The target was a phosphate ABC transporter substrate-binding protein from Pseudomonadota.

Target sequence: MPVRRLLLLCLISWLLVQPAAEVRAELVVVVNARCGVAAMTRNEVVNLFFGRTRQFFNGVEAQPVDMLDSHPDRARFYNALLGKDLSEINAYWSRQVFSGRMQPPTKLGSPEEVLKWVVSHPGGIGFVELSKADARVRVVYELAP

Starting antibody Fv, numbered sequentially along each chain: VH: QVQLVQSGAEVKKPGSSVKVSCKASGGTISKLNISWVRQAPGQGLEWMGWIKVISGSTNYAQKFQGRVIITADESSNTAYMELNSLKSEDTAVYYCAKIYIYLGDDPDDPLFPYLDIWGQGTMVTVSS VL: DIVLTQTPLSLPVSLGDQASISCRSSQSLLDSGGGNVLHWYLQKPGQSPKLLIYKISNRASGVPDRFSGSGSGTDFTLKISRVEAEDLGVYFCSQTDDDDITTFGAGTKLELK

The two are predicted to dock like this:
């Protein structure tokens, strides 16, 4: 190979070896920006999403929303939050429904639907990838820093 | 029920490194969150750090920051703890343990984490 | 940072004795939605630790009813109503917080006189 082609191949190879700046798909819990909640603990998040508490600590009624099982964010959320798979989560809700104690949150099909829910409900709370959160919502919990 | 099976005892020189393995048996490592704990001879238990395997997220005790690396390999179903720049004070039994988060069905039941399943331990001896 | 202080560090007993082990936390562990609660582990000679009591007073599967835990806030107690040979070993109190960081007491060695 001519020296110019070898130097060009080395430069291209060096550029290809550079790690792409991968935006890690970090999940975050978001609330309506006006609900008055700035941060939540892991246990507070779990208690609201599992219907164990009905209000934020400031007394605002929480209105949680979940994702469809078919959306990969659902499995990622509960695994990162609790180390539990969807069969365990669905079994929990089946027991709550059967005993008459609680109904599961509404499930939505996309992050855009989650954001619309959170914005349109004063106590709205949901989870999306960080890259999809915007100024209409407030990030209160990060699952994978 | 999953079991955690650790690698065998090791003898190391000061300044070297050790990499202890923790293999999941009867379960899938990617579904687990793994904590690492050590016990020097005649001493108590000391938390070193954890990994949440699905995300690769780690957290290390301040004492071990910069010396400990906790990883997992899903293809071998194994978690690892690497401790660098070994000193004689690092002579200990090293344990991996599964982090379990209890979530009761009754809203009045508390929510809490604990270490429910422990590996058998790996003795690491650091001597010249 | 939570510090757990166990007393005594060594507890010599005769078989059939009642035994009592204390654990004191530097901060309150009252459940306020934070999830911090106290657990007890038993490490028998030559074995890894095993969960004995979770959430102050609940026995793990297979733990006999001669073991009881109690306490609130900063002061916790593990009692054995009648010590048997299989109960010998080192008892650790512990808590794991919402960030899954684990703290242990120094341990109490239960041993024959």

Every structure and effect on binding described here came from computational prediction, not from measurement.

The first mutant, heavy-chain S55L in CDR-H2, was predicted to be highly advantageous. Serine had only grazed target Ala144, whereas leucine packed against target Leu27, Arg76, Ala80 and Leu143, probably filling a largely hydrophobic patch. Heavy-chain Asn33 and Lys52 also gained hydrogen bonds to the target backbone at Asn79 and Ala80, respectively. This mutant became the reference.

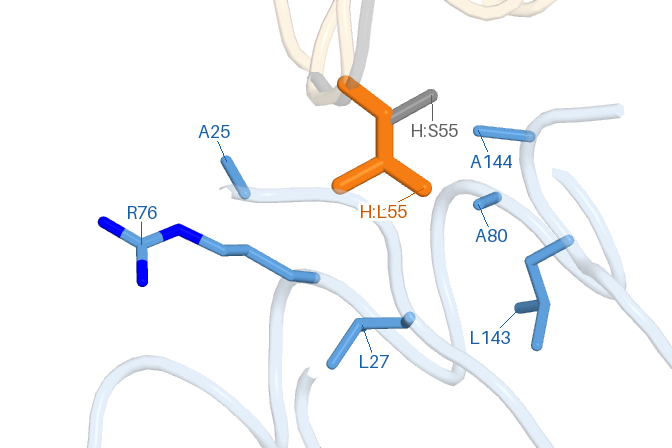
Heavy-chain S55L near target Leu27, Arg76, Ala80 and Leu143, with the old side chain in gray (overlaid on the new pose), the new one in orange and target residues in blue. Each close-up shows one of several predicted models, with close polar atoms joined by dashes; the description keeps to bonds found in a majority of the models.

Heavy-chain D105E, in CDR-H3, was predicted to be harmful. Glutamate kept the salt bridge to target Arg95 and added packing on Tyr92, while its backbone hydrogen bond moved from target Gln96 to Arg101. Charge alone was evidently not enough, and the shorter aspartate may have fitted better.

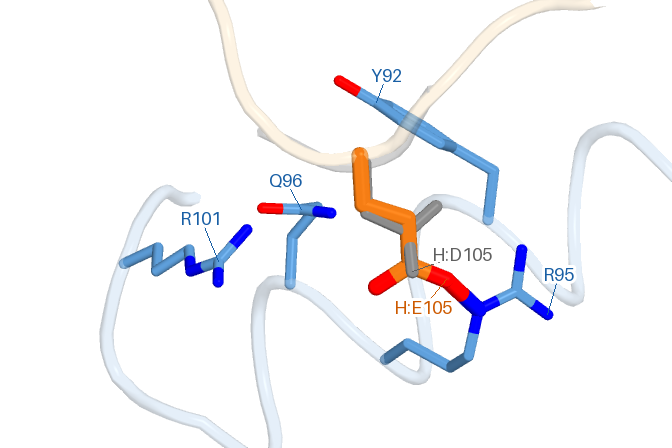
Heavy-chain D105E with target Tyr92, Arg95, Gln96 and Arg101.

With heavy-chain G104D, next door, predicted binding was reduced. Both residues bonded to target Arg52 through their backbone, so the contacts offered no explanation. The loop may need glycine's flexibility here.

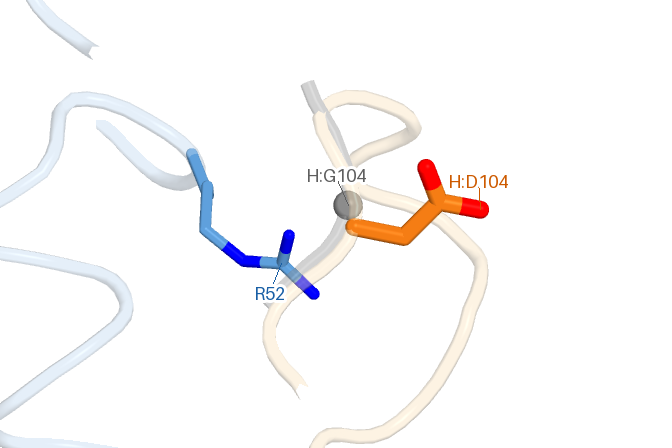
Heavy-chain G104D beside target Arg52.

The heavy-chain substitution D105W was expected to reduce affinity. Tryptophan lay against target Arg101 but gave up the salt bridge to Arg95, and light-chain Asp98 lost contacts with target Arg42 and Asn43. A bulky neutral ring seemed a poor replacement for the small acid.

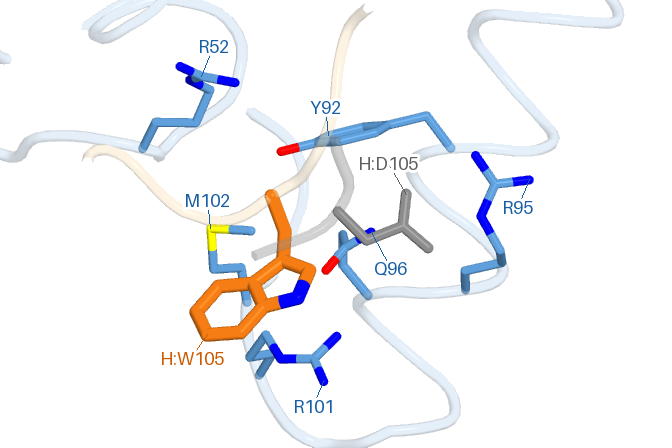
Heavy-chain D105W among target Tyr92, Arg95, Gln96 and Arg101.

Heavy-chain L55N was predicted to be damaging. Asparagine packed only on target Ala144, abandoning the patch that leucine had covered. New bonds from heavy-chain Ile54 and Glu74 to target Arg24 apparently could not make up for the lost hydrophobic packing.

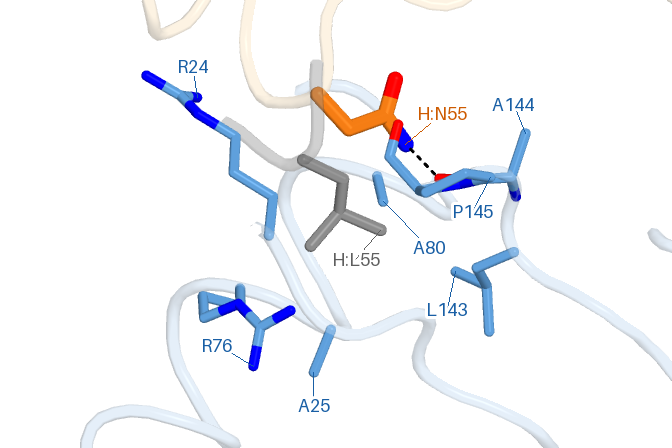
Heavy-chain L55N with target Arg24, Arg76, Ala80, Leu143 and Ala144.

For heavy-chain K52F, in CDR-H2, predicted binding was sharply reduced. Lysine had packed on target Ala80 and bonded to its backbone carbonyl. The mutant could not be placed reliably on the target, so the cause stayed uncertain, although a rigid ring may have been hard to accommodate.

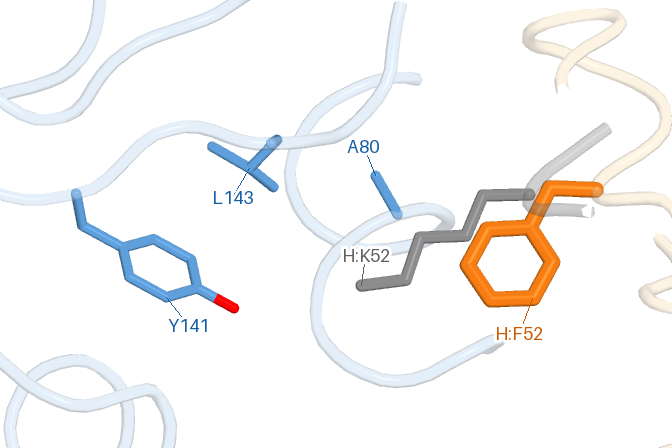
Heavy-chain K52F near target Ala80, Tyr141 and Leu143.

Combining heavy-chain N33D, in CDR-H1, with heavy-chain I54V, in CDR-H2, was predicted to be very harmful. Asn33 had bonded to the backbone of target Asn79 and Ala80, but aspartate, which cannot donate hydrogen bonds to carbonyls, made no lasting contact. Valine kept isoleucine's packing on target Asn79 and gained a backbone bond to Arg24, but lost the packing on Arg76 and Ala80. Either substitution, or both, could have been responsible.

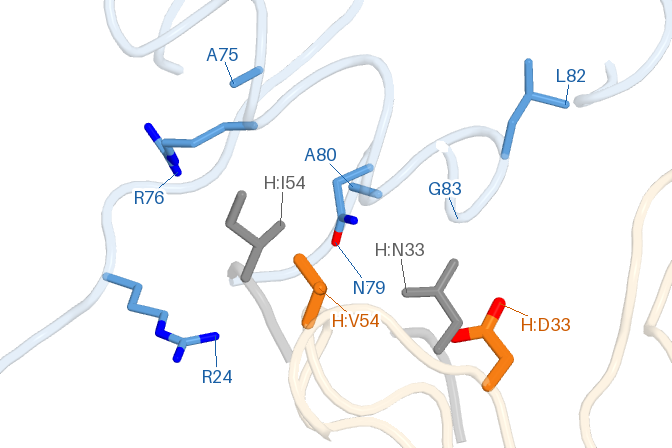
Heavy-chain N33D and I54V with target Arg24, Arg76, Asn79 and Ala80.

Heavy-chain N33H was expected to enhance affinity. Histidine retained the hydrogen bond to the backbone of target Asn79 and packed on Ala80 and Gly83, suggesting that a donor with a broader surface suited this spot. The gain came even though heavy-chain Lys52 lost its contacts with target Ala80. The substitution joined S55L in the reference.

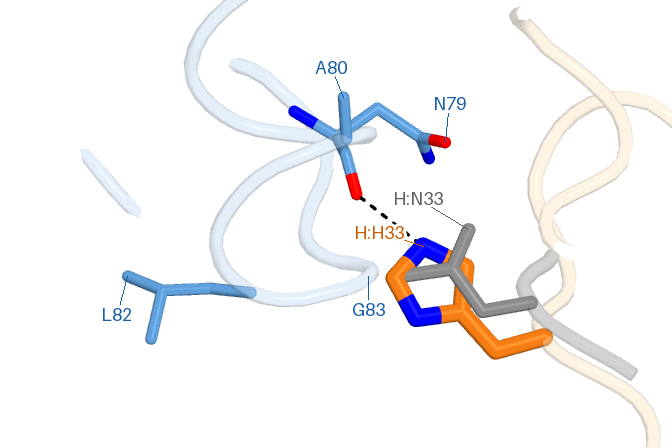
Heavy-chain N33H with target Asn79, Ala80 and Gly83.

Predicted binding was reduced by heavy-chain I54T. Threonine hydrogen-bonded to target Asn79 and still packed on it, but no longer reached Arg76 or Ala80. Isoleucine's larger nonpolar surface was probably worth more than the new polar bond.

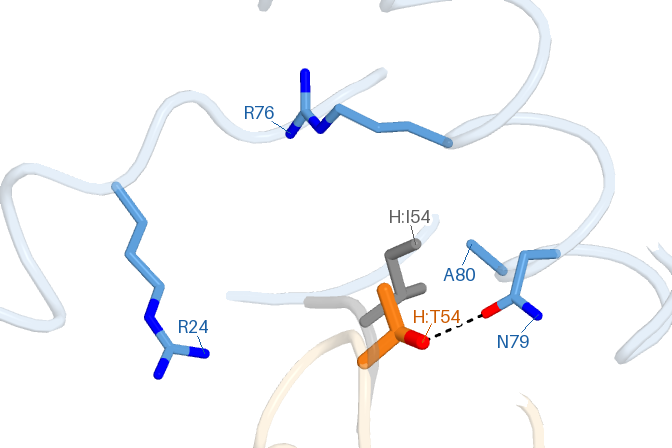
Heavy-chain I54T with target Arg76, Asn79 and Ala80.

Together, heavy-chain P113S in CDR-H3 and light-chain G33R in CDR-L1 were predicted to be helpful. Proline had only brushed target Arg42, and serine made no consistent contact. Glycine had sat at the edge of target Asn43 and Asn47, whereas arginine reached the backbone of target Arg52. Elsewhere, heavy-chain Leu55 gained packing on target Leu27, and light-chain Gly34 lost a bond to target Asn43. The benefit could not be assigned to either substitution, and both entered the reference.

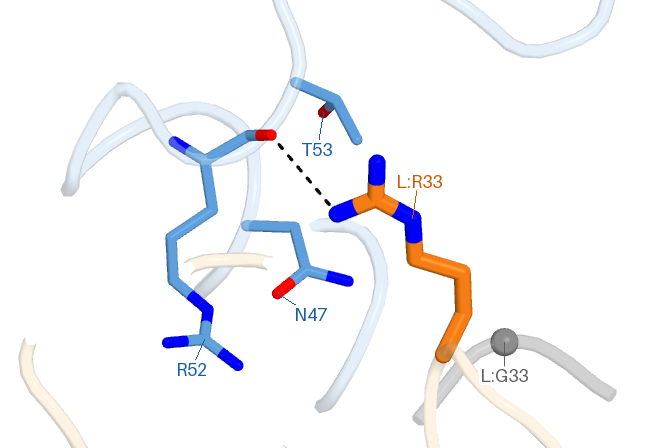
Light-chain G33R near target Asn47, Arg52 and Thr53, with the old binder overlaid on the new pose.

The light-chain pair R33M and D97N was predicted to be harmless, though no improvement. Methionine replaced arginine's bond to target Arg52 with a backbone bond to target Asn43, while position 97, in CDR-L3, stayed marginal to target Arg42. This suggested that the arginine's bond was dispensable. The reference stayed as it was.

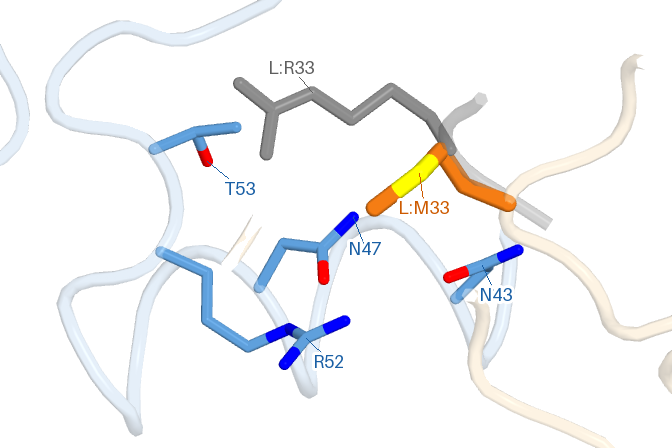
Light-chain R33M with target Asn43, Asn47 and Arg52.

Heavy-chain D105T was expected to reduce affinity greatly. Threonine kept the backbone bond to target Arg101 and packed on Tyr92, but lost both the packing and the salt bridge with Arg95. Alongside the glutamate and tryptophan mutants, this implied that both aspartate's charge and its size mattered.

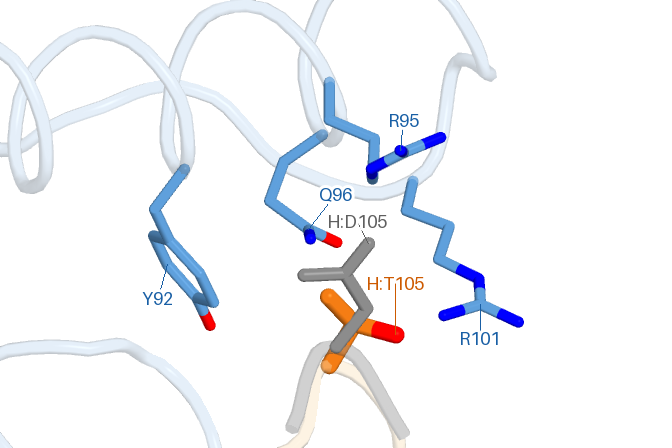
Heavy-chain D105T with target Tyr92, Arg95 and Arg101.

After heavy-chain K31N, in CDR-H1, predicted binding was essentially unchanged. Both residues bonded to target Asn79 through their backbone, which probably explained the tolerance. Light-chain Arg33 lost its bond to target Arg52 without apparent cost. The substitution was not carried forward.

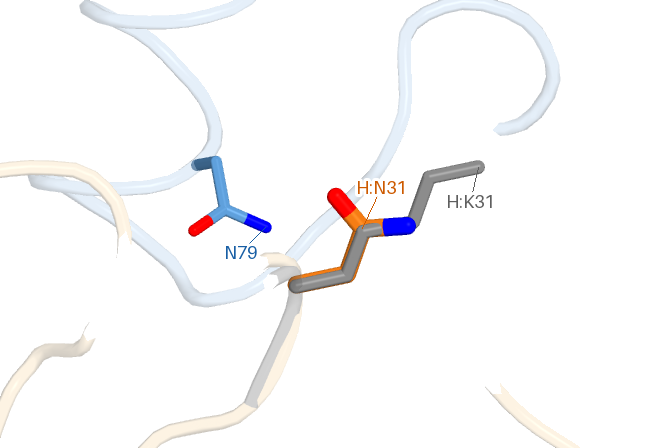
Heavy-chain K31N beside target Asn79.

Heavy-chain L55R was predicted to be damaging. Arginine bonded to target Arg24 and Ala25 and packed on Glu26, Leu27 and Ala80, but lost leucine's contacts with Leu143 and Ala144. It also brought a positive charge close to target Arg76, and repulsion may have added to the cost of the lost packing.

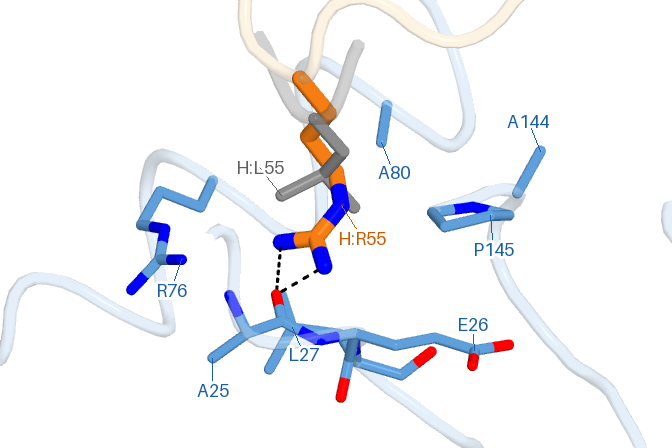
Heavy-chain L55R with target Ala25, Glu26, Leu27, Arg76 and Ala80.

The best design overall carried heavy-chain N33H, S55L and P113S plus light-chain G33R. Its interface was modelled with confidence, and its predicted binding was much improved over the start.

Final sequence: VH: QVQLVQSGAEVKKPGSSVKVSCKASGGTISKLHISWVRQAPGQGLEWMGWIKVILGSTNYAQKFQGRVIITADESSNTAYMELNSLKSEDTAVYYCAKIYIYLGDDPDDPLFSYLDIWGQGTMVTVSS VL: DIVLTQTPLSLPVSLGDQASISCRSSQSLLDSRGGNVLHWYLQKPGQSPKLLIYKISNRASGVPDRFSGSGSGTDFTLKISRVEAEDLGVYFCSQTDDDDITTFGAGTKLELK

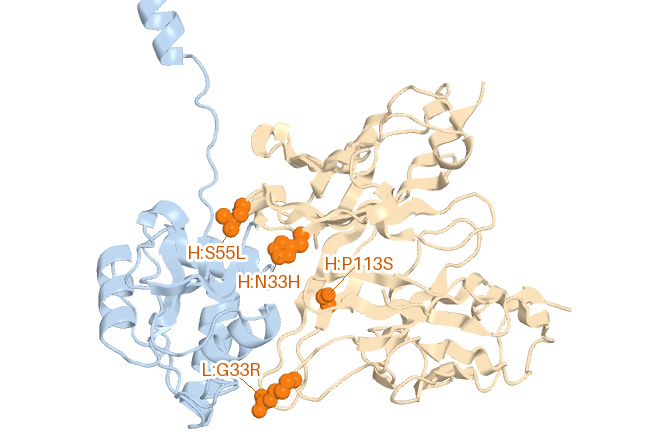
The final complex, with the target in pale blue, the binder in pale orange and side chains that differ from the start as orange spheres.

The predictions favored hydrophobic coverage around target Leu27, Ala80 and Leu143, supplied by heavy-chain Leu55, with Ile54 beside it on target Arg76, Asn79 and Ala80. At heavy-chain position 33 they favored histidine, which could both pack and donate a hydrogen bond to the target backbone. Target Arg95 was best matched by the short acid of heavy-chain Asp105, and target Arg52 by the CDR-H3 backbone with Gly104 intact. The final model also placed heavy-chain Ile101, Leu103 and Leu111 on target Leu82, Phe50 and Val46, respectively, and light-chain Asp98 and Asp100 against target Arg42, although none of these was varied.

Heavy-chain position 31 and light-chain positions 33 and 97 tolerated the changes tried. On the heavy chain, the predictions argued against polar or charged residues at 55, threonine at 54, phenylalanine at 52, aspartate at 104, the N33D and I54V combination, and every tested replacement of Asp105.